Interviewer: A glutamate on one of the target's helices marks this site. The target is an HTH cro/C1-type domain-containing protein from Chloroflexota: MYNQTERPWYVRIKRERLSLGWSIEEAAEQLGVDERTLRDWEAGRHFPSYAGRRALRDLYGKTLKELGLVPSG

The starting binder is a nanobody: QVQLQESGGGLEQPGGSLRLSCATSGVISSINAIGWYRQAPGKQRELVATFIGRGRTKYADFVEGRFTISRDNAKNTVYLQMNGLRPEDTAVYYCHAKRIRLLLGTSRDYWGQGTQVTVSS

Predicted complex (target, then binder):
């Protein structure tokens, strides 16, 4: 059985950062946010604003849909 | 500031090879992308190959597997191995680095002086 479950958005963005080999500090610098903000996103504590979601899209080279950053509706 | 110095250009025959080098110095820890662009006479500067992050690579379609980008982090140097050279590869090749701060809306591009590659017809 193929277990391709939909990971939560905050797991997906963390996996992208780790796949590129960036520390929290390095990724936060490129996003233009402080490290606490990125840690909160990767913990699922705060859903990023639209501007934050676009920055994540642009940094990781994935669509908002691929990152799970499209609000449901 | 980031400083970039290219070397390795020259004159080659079709089918030949060259290896370009780009030595980097300055504030390099926050570089998002580093790689190579080229500009032929009368044409716009175009991407050849680049690293994004620490290991993701992107190549222009015209490369067609002939060129390989690599890096030696101990030497702070990025290379472009160019094989199967063609007359249409004749251009000035520039090393390029980009630093970004996406939510601050800032982006800095750094360019080397360029190195001439000429492939005889």
């Amino acid at each position: 059985m193929y277990n391709q479950t939909e990971r939560p958005w905050y797991v997906r963005i963390k996996r992208e950062r780790l796949s590129l080999g960036w520390s929290i500090e390095e990724a936060a610098e490129q996003l233009g946010v402080d490290e606490r903000t990125l840690r909160d996103w990767e913990a699922g504590r705060h859903f990023p604003s639209y501007a934050g979601r676009r920055a994540l899209r642009d940094l990781y080279g994935k669509t908002l849909k691929e990152l799970g950053l499209v609000p449901s509706g | 500031q980031v400083q970039l110095q290219e070397s390795g250009g020259g004159l080659e025959q079709p089918g030949g090879s060259l290896r370009l080098s780009c030595a980097t110095s300055g504030v390099i820890s926050s570089i998002n992308a580093i790689g190579w662009y080229r500009q032929a006479p009368g044409k716009q500067r175009e991407l050849v190959a680049t690293f994004i992050g620490r290991g993701r690579t992107k190549y222009a379609d015209f490369v067609e597997g002939r060129f390989t980008i690599s890096r030696d982090n101990a030497k702070n140097t990025v290379y472009l191995q160019m094989n199967g050279l063609r007359p249409e590869d004749t251009a000035v090749y520039y090393c390029h680095a980009k630093r970004i701060r996406l939510l601050l809306g800032t982006s800095r591009d750094y360019w080397g002086q360029g190195t001439q590659v000429t492939v005889s017809s």

With each chain numbered sequentially, how do the two meet?

Designer: Every structure and outcome here is a computational prediction, and none is measured. That glutamate, target E29, forms a salt bridge with R101 in the binder's CDR3. Binder L102 and L103 make backbone hydrogen bonds with target Q30 and L31, resting their side chains on the surface around L31 and A55. This design is our first baseline.

Interviewer: What does S30N/I52V do?

Designer: Predicted binding is weaker. In the baseline, S30 of CDR1 lies against target E29, and I52 of CDR2 grazes target L20. One side chain grows and the other shrinks, but the new design cannot be placed reliably, so its contacts are unknown.

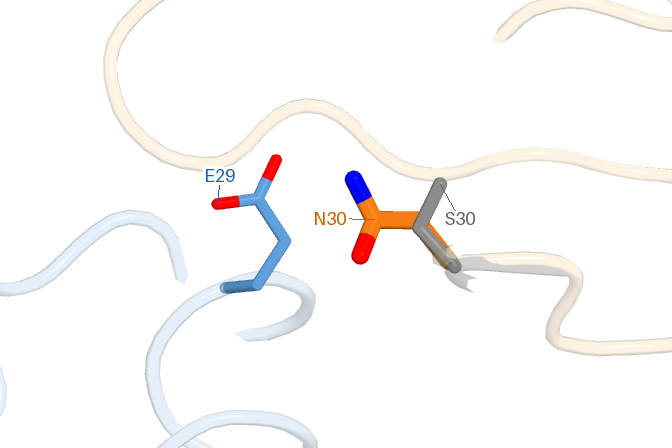
Binder edit S30N is overlaid on the baseline pose near target E29, with the old side chain gray, the new one orange and the target blue. Here and below, any dashes link polar atoms that lie close in one sampled model; the description keeps to bonds found in a majority of the models.

Interviewer: And N32G/R101P?

Designer: The pair is computed to be unfavorable, with no dependable pose. Glycine removes the CDR1 amide at a position hydrogen-bonded to target Q30. Proline removes the charge paired with target E29, and may also distort the CDR3 backbone.

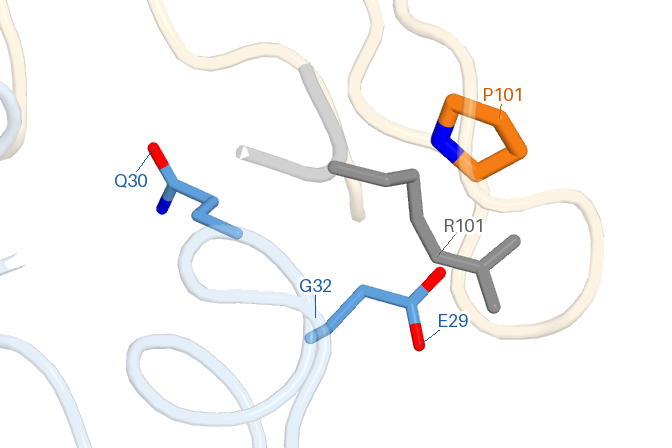
R101P is shown on the baseline pose beside target E29, Q30 and G32.

Interviewer: How about N32L/R54N/I100Y?

Designer: That is predicted to destabilize the complex. Binder N32 and I100 both contact target Q30, while R54 in CDR2 hydrogen-bonds to target G21 and forms a salt bridge with E26. Lost polar partners or crowding by tyrosine could explain why no clear pose emerges.

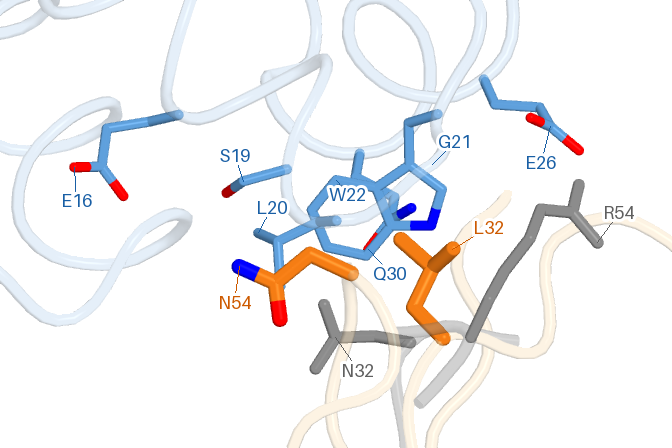
R54N and N32L are overlaid on the baseline near target G21, E26 and Q30.

Interviewer: What happens with G55D/T57E/K98I?

Designer: Predicted binding weakens, and the placement becomes uncertain. None of these CDR2 and CDR3 positions touches the target consistently, so contacts don't explain it. All three edits make the binder more negative, which may suit an acidic site poorly.

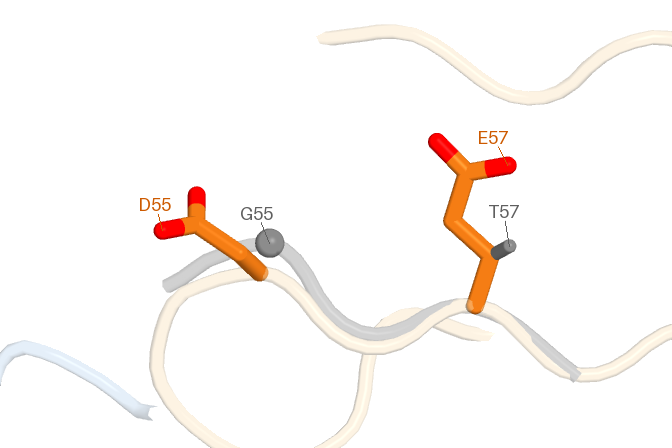
G55D and T57E appear on the baseline pose, with no target residue near enough to draw.

Interviewer: And R54L/R101I/L103F?

Designer: This design is computed to be unfavorable and finds no trustworthy pose. It gives up the arginines paired with target E26 and E29. It also puts a rigid ring where binder L103 fits against target L31, G32, A51 and A55, possibly a poor match in shape.

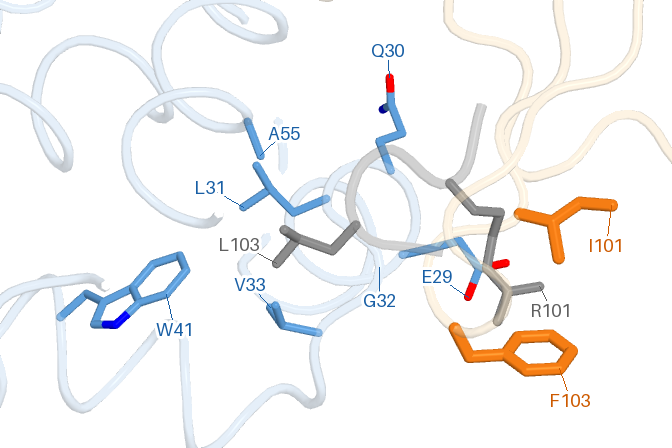
L103F and R101I are laid over the baseline near target E29, L31, G32 and A55.

Interviewer: What about R54A/I100L/L103A?

Designer: Predicted binding is weaker, so the starting design remains the baseline. The alanines drop the charge facing target E26 and most of the side chain reaching A51 and A55, while leucine changes the shape beside Q30. With the pose unresolved, any of these could be responsible.

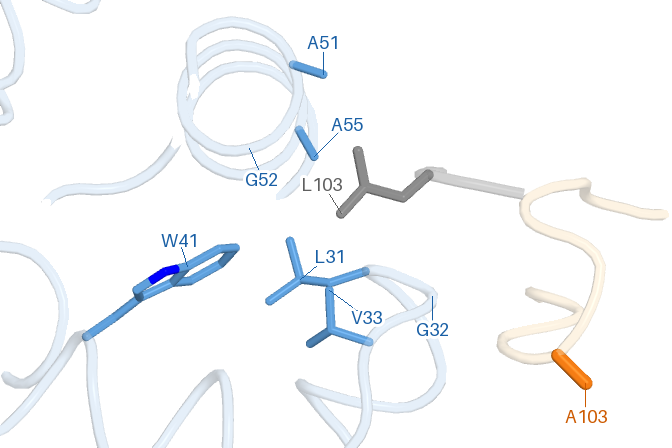
L103A is superimposed on the baseline beside target L31, A51 and A55.

Interviewer: How does K98R/R101Q/L102I fare?

Designer: Predicted binding is much stronger, and this becomes the baseline. In CDR3, Q101 still leans on target E29, without the salt bridge. I102 keeps the backbone bond to target Q30 and the packing against L31, A55, D58 and L59. Binder R98, like the lysine, has no lasting contact.

The pose also shifts. Binder N32 loses its hydrogen bond to target Q30, and binder R54 its bonds to G21 and E26. Meanwhile V27 of CDR1 settles against target W22 and E26, with a backbone hydrogen bond to the latter. Isoleucine's branching near the backbone may favor an extended, paired loop, but no single edit can take the credit.

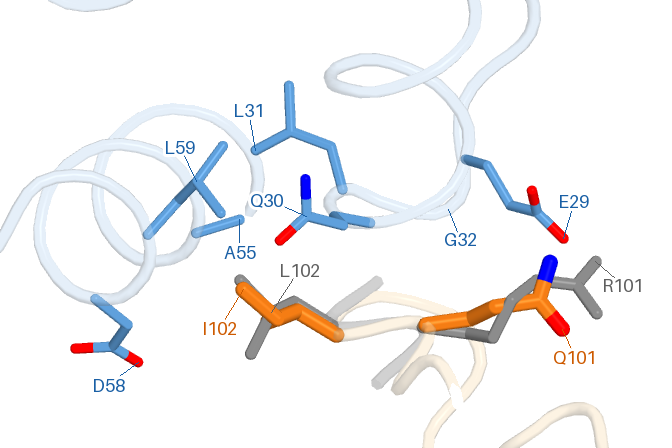
L102I and R101Q are shown with target E29, Q30, L31, A55, D58 and L59.

Interviewer: From that baseline, what does I100H/Y110R do?

Designer: It is predicted to destabilize the complex greatly, leaving no settled pose. Binder I100 only brushes target E29 and Q30, whereas Y110 hydrogen-bonds to E29. Arginine could pair with a glutamate in principle, so geometry may matter more than charge here, though the histidine could also be at fault.

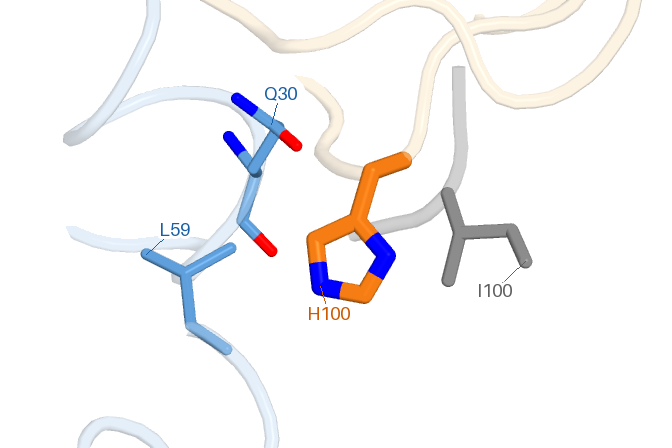
I100H is overlaid on the baseline near target Q30 and L59.

Interviewer: And L103Y/R108T/Y110F?

Designer: That is computed to be strongly unfavorable. Binder R108 forms a salt bridge with target E29, and Y110 hydrogen-bonds to it; threonine lacks the charge and phenylalanine the hydroxyl. Tyrosine at 103 also brings a bulky, polar-tipped ring to a nonpolar patch. No reliable pose shows which matters most.

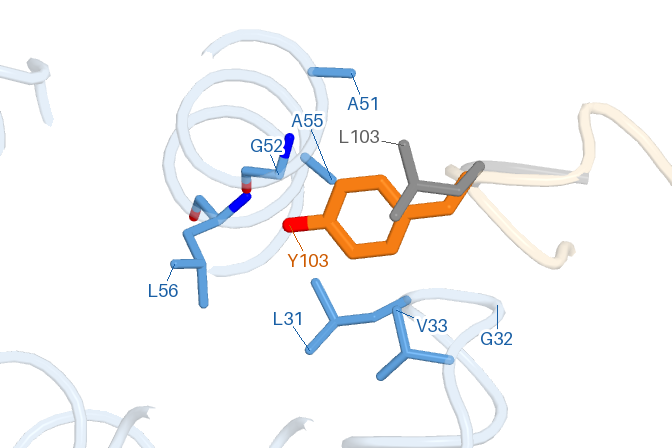
L103Y is drawn on the baseline pose among target L31, G32, A51 and A55.

Interviewer: What about Q101R/I102L?

Designer: Predicted binding is far weaker. Binder R101 regains its salt bridge with target E29, and L102 keeps its backbone bond but no longer rests on target L31. The pose shifts, restoring the bonds from binder N32 and R54 to target Q30 and E26, while binder V27 loses its contacts. Only K98R separates this design from the start, so the earlier gain appears to need Q101, I102 or both.

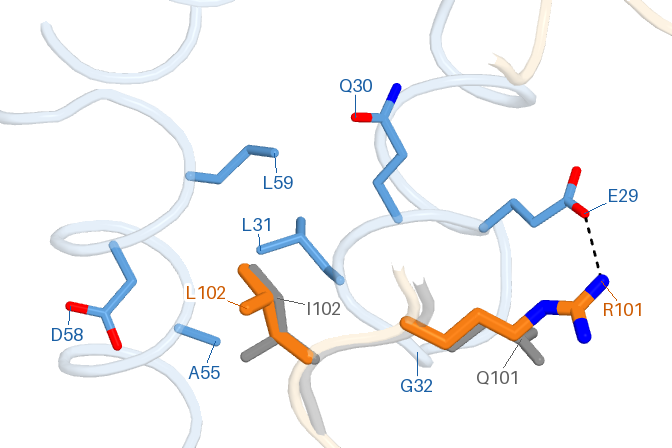
I102L and Q101R appear beside target E29, Q30, L31 and L59.

Interviewer: And L103Y/R108Y/Y110F?

Designer: The set is predicted to destabilize the complex severely, and its placement is unclear. Tyrosine at binder position 108 can donate a hydrogen bond but cannot replace arginine's charge at target E29. The lost hydroxyl at 110 and added bulk at 103 may contribute too.

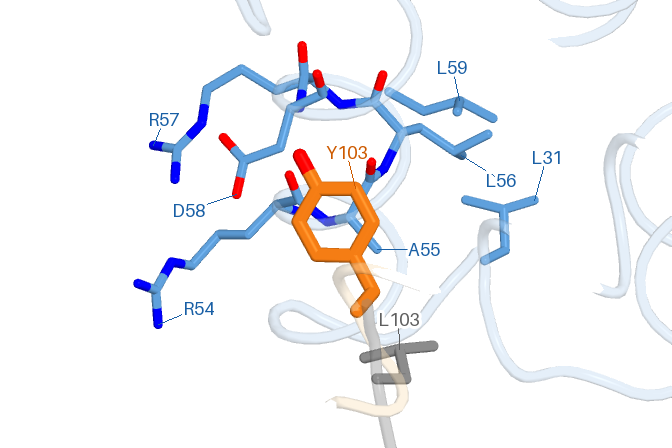
L103Y is laid onto the baseline pose with target L31, A55, D58 and L59.

Interviewer: What comes of G26R/V27T/R108K?

Designer: Much weaker predicted binding, without a credible pose. Binder G26 skims target E26, and replacing it may restrict how CDR1 bends. Threonine keeps valine's shape but adds polarity against target W22. Lysine keeps the charge facing target E29, with less reach and without arginine's flat hydrogen-bonding group.

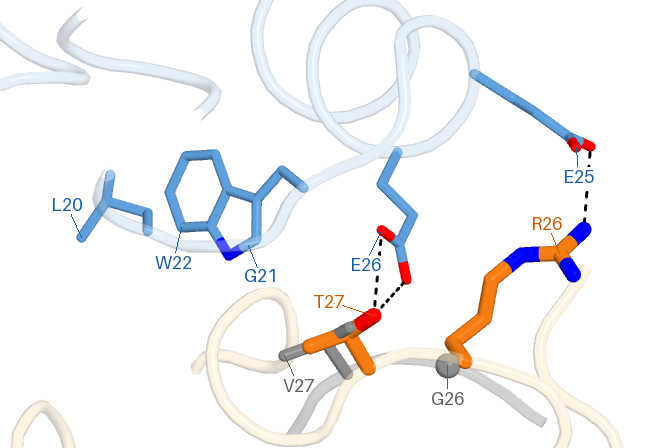
V27T and G26R are shown near target W22, E25 and E26.

Interviewer: How about G26Y/S30D/L104F?

Designer: It is computed to be highly unfavorable. Binder S30 nestles against target W22 and hydrogen-bonds to E26, which would probably repel an aspartate. The other edits bring rings to binder positions beside target E26 and G32. The pose is too uncertain to separate charge from crowding.

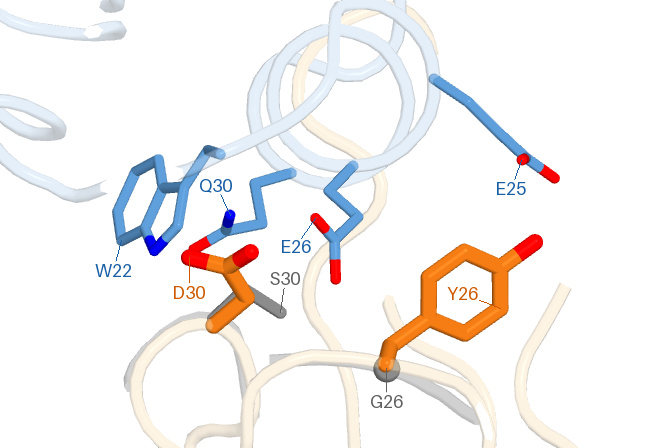
S30D and G26Y are overlaid on the baseline by target W22, E25, E26 and Q30.

Interviewer: And Q101H/L104T?

Designer: Predicted binding is far weaker, with no well-defined pose. In CDR3, Q101 lies along target E29 and L104 covers target G32. Histidine is less flexible than glutamine, and threonine is shorter and more polar than leucine, so either might spoil a close fit.

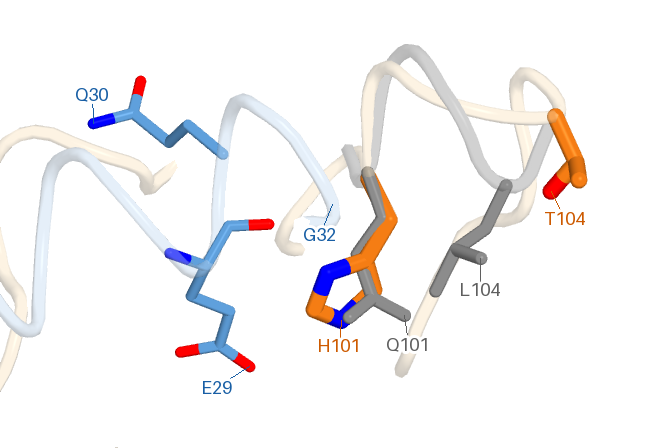
Q101H and L104T sit on the baseline pose near target E29, Q30 and G32.

Interviewer: What does S29M/S30L/L103Y give?

Designer: It is predicted to destabilize the complex markedly. Binder S29 and S30 hydrogen-bond to target W22 and E26 respectively, and their larger replacements have no hydroxyl. Every design with tyrosine at 103 lacks a firm pose, although that edit never comes alone.

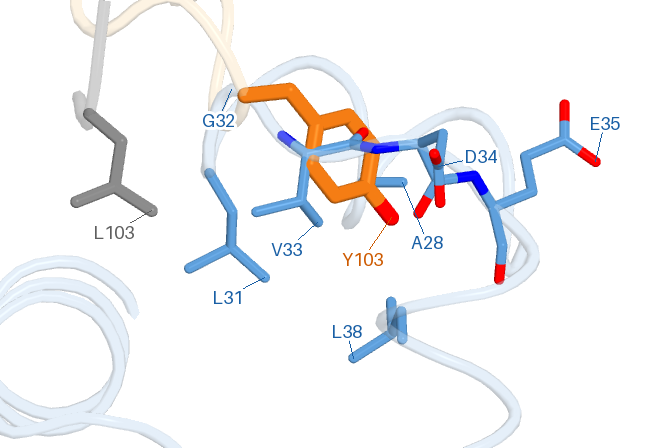
L103Y is superimposed on the baseline near target L31, G32 and V33.

Interviewer: And R99K/I100L/L103P?

Designer: That is computed to be very unfavorable, and the binder's position is unresolved. Binder R99 forms salt bridges with both target E26 and E29, which lysine may struggle to span. Proline has no backbone NH and could disrupt the pairing of position 103 with target L31. Binder I100 has little contact to lose.

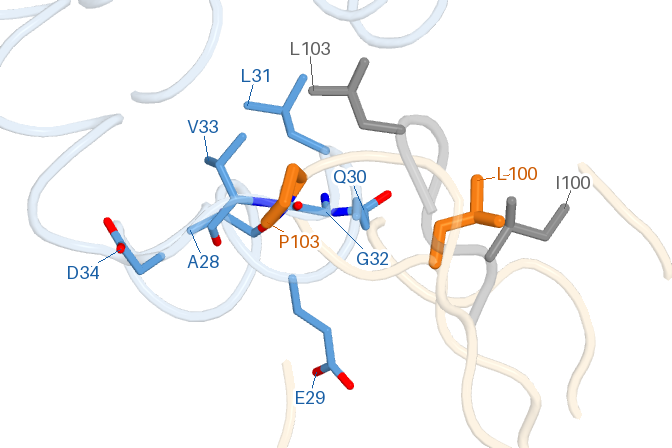
L103P and I100L are placed on the baseline pose beside target E29, Q30, L31 and G32.

Interviewer: What about S29E/R99Y?

Designer: Predicted binding is much weaker, with no convincing pose. The binder loses the serine bonded to target W22 and the arginine bridging target E26 and E29. Adding an acid while removing a base plausibly works against this negatively charged helix.

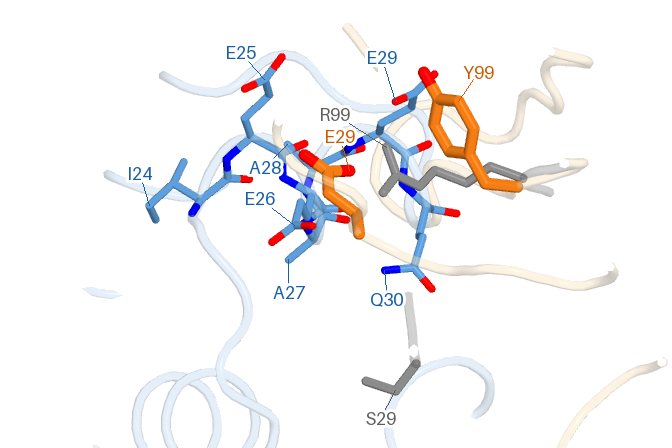
R99Y and S29E are overlaid on the baseline along target E25, E26, E29 and Q30.

Interviewer: How does I31F/L103M fare?

Designer: It is predicted to stabilize the complex and becomes the baseline. Binder M103 keeps the backbone bond to target L31 and leucine's packing partners, and also reaches target G52. An unbranched, flexible side chain may follow this surface of glycines and alanines more closely. Binder S30 loses its hydrogen bond to target E26. Position 31 in CDR1 has no persistent contact before or after, but an indirect contribution from phenylalanine remains possible.

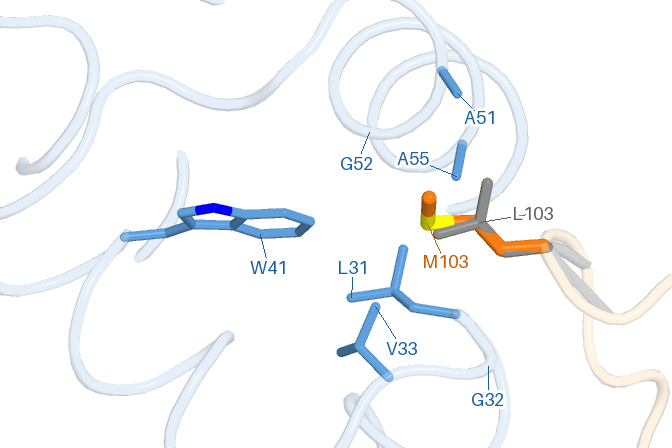
L103M is shown among target L31, G32, A51, G52 and A55.

Interviewer: And V27I/S30R?

Designer: The pair is computed to be strongly unfavorable and yields no reliable pose. Binder V27 and S30 both fit against target W22 and E26, and both edits add bulk. Arginine's charge should suit the glutamate, so lack of room is a plausible cause.

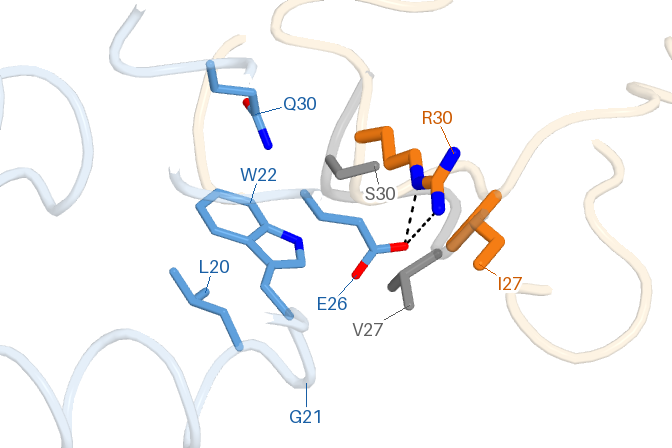
S30R and V27I appear beside target W22, E26 and Q30.

Interviewer: Which design is best overall?

Designer: The one carrying I31F/K98R/R101Q/L102I/L103M. Its predicted binding is far stronger than the starting design's, and its interface is modelled with moderate confidence. Its sequence is: QVQLQESGGGLEQPGGSLRLSCATSGVISSFNAIGWYRQAPGKQRELVATFIGRGRTKYADFVEGRFTISRDNAKNTVYLQMNGLRPEDTAVYYCHARRIQIMLGTSRDYWGQGTQVTVSS

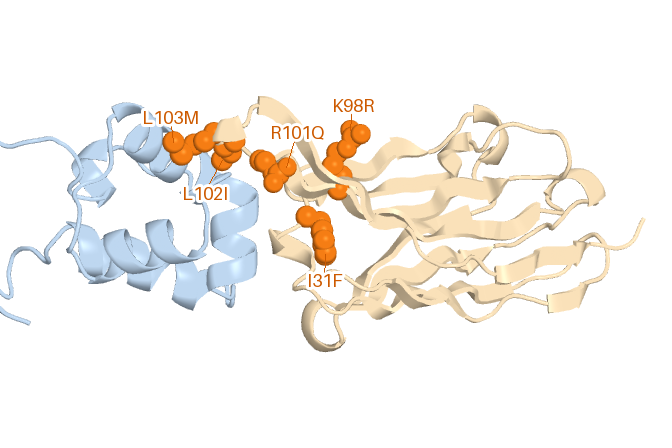
The whole final complex shows the target in pale blue and the binder in pale orange, with side chains that differ from the start as orange spheres.

Interviewer: So what does this target want from a binder?

Designer: The predictions favor a CDR3 that pairs its backbone with target Q30 and L31 and covers the neighboring surface with nonpolar, nonaromatic side chains. That means isoleucine at 102 against target L31, A55, D58 and L59, methionine at 103 reaching A51 and G52, and leucine at 104 over G32.

For the acidic helix, they favor binder R99 between target E26 and E29, with binder R108, Y110 and a neutral Q101 also meeting E29. In CDR1, they favor small residues against target W22 and E26: valine at 27 and serines at 29 and 30.

They disfavor designs with added acids, prolines in CDR3, rings or alanine at 103, or extra bulk at the CDR1 contacts. Because the edits come in groups, each preference at a single position is an inference.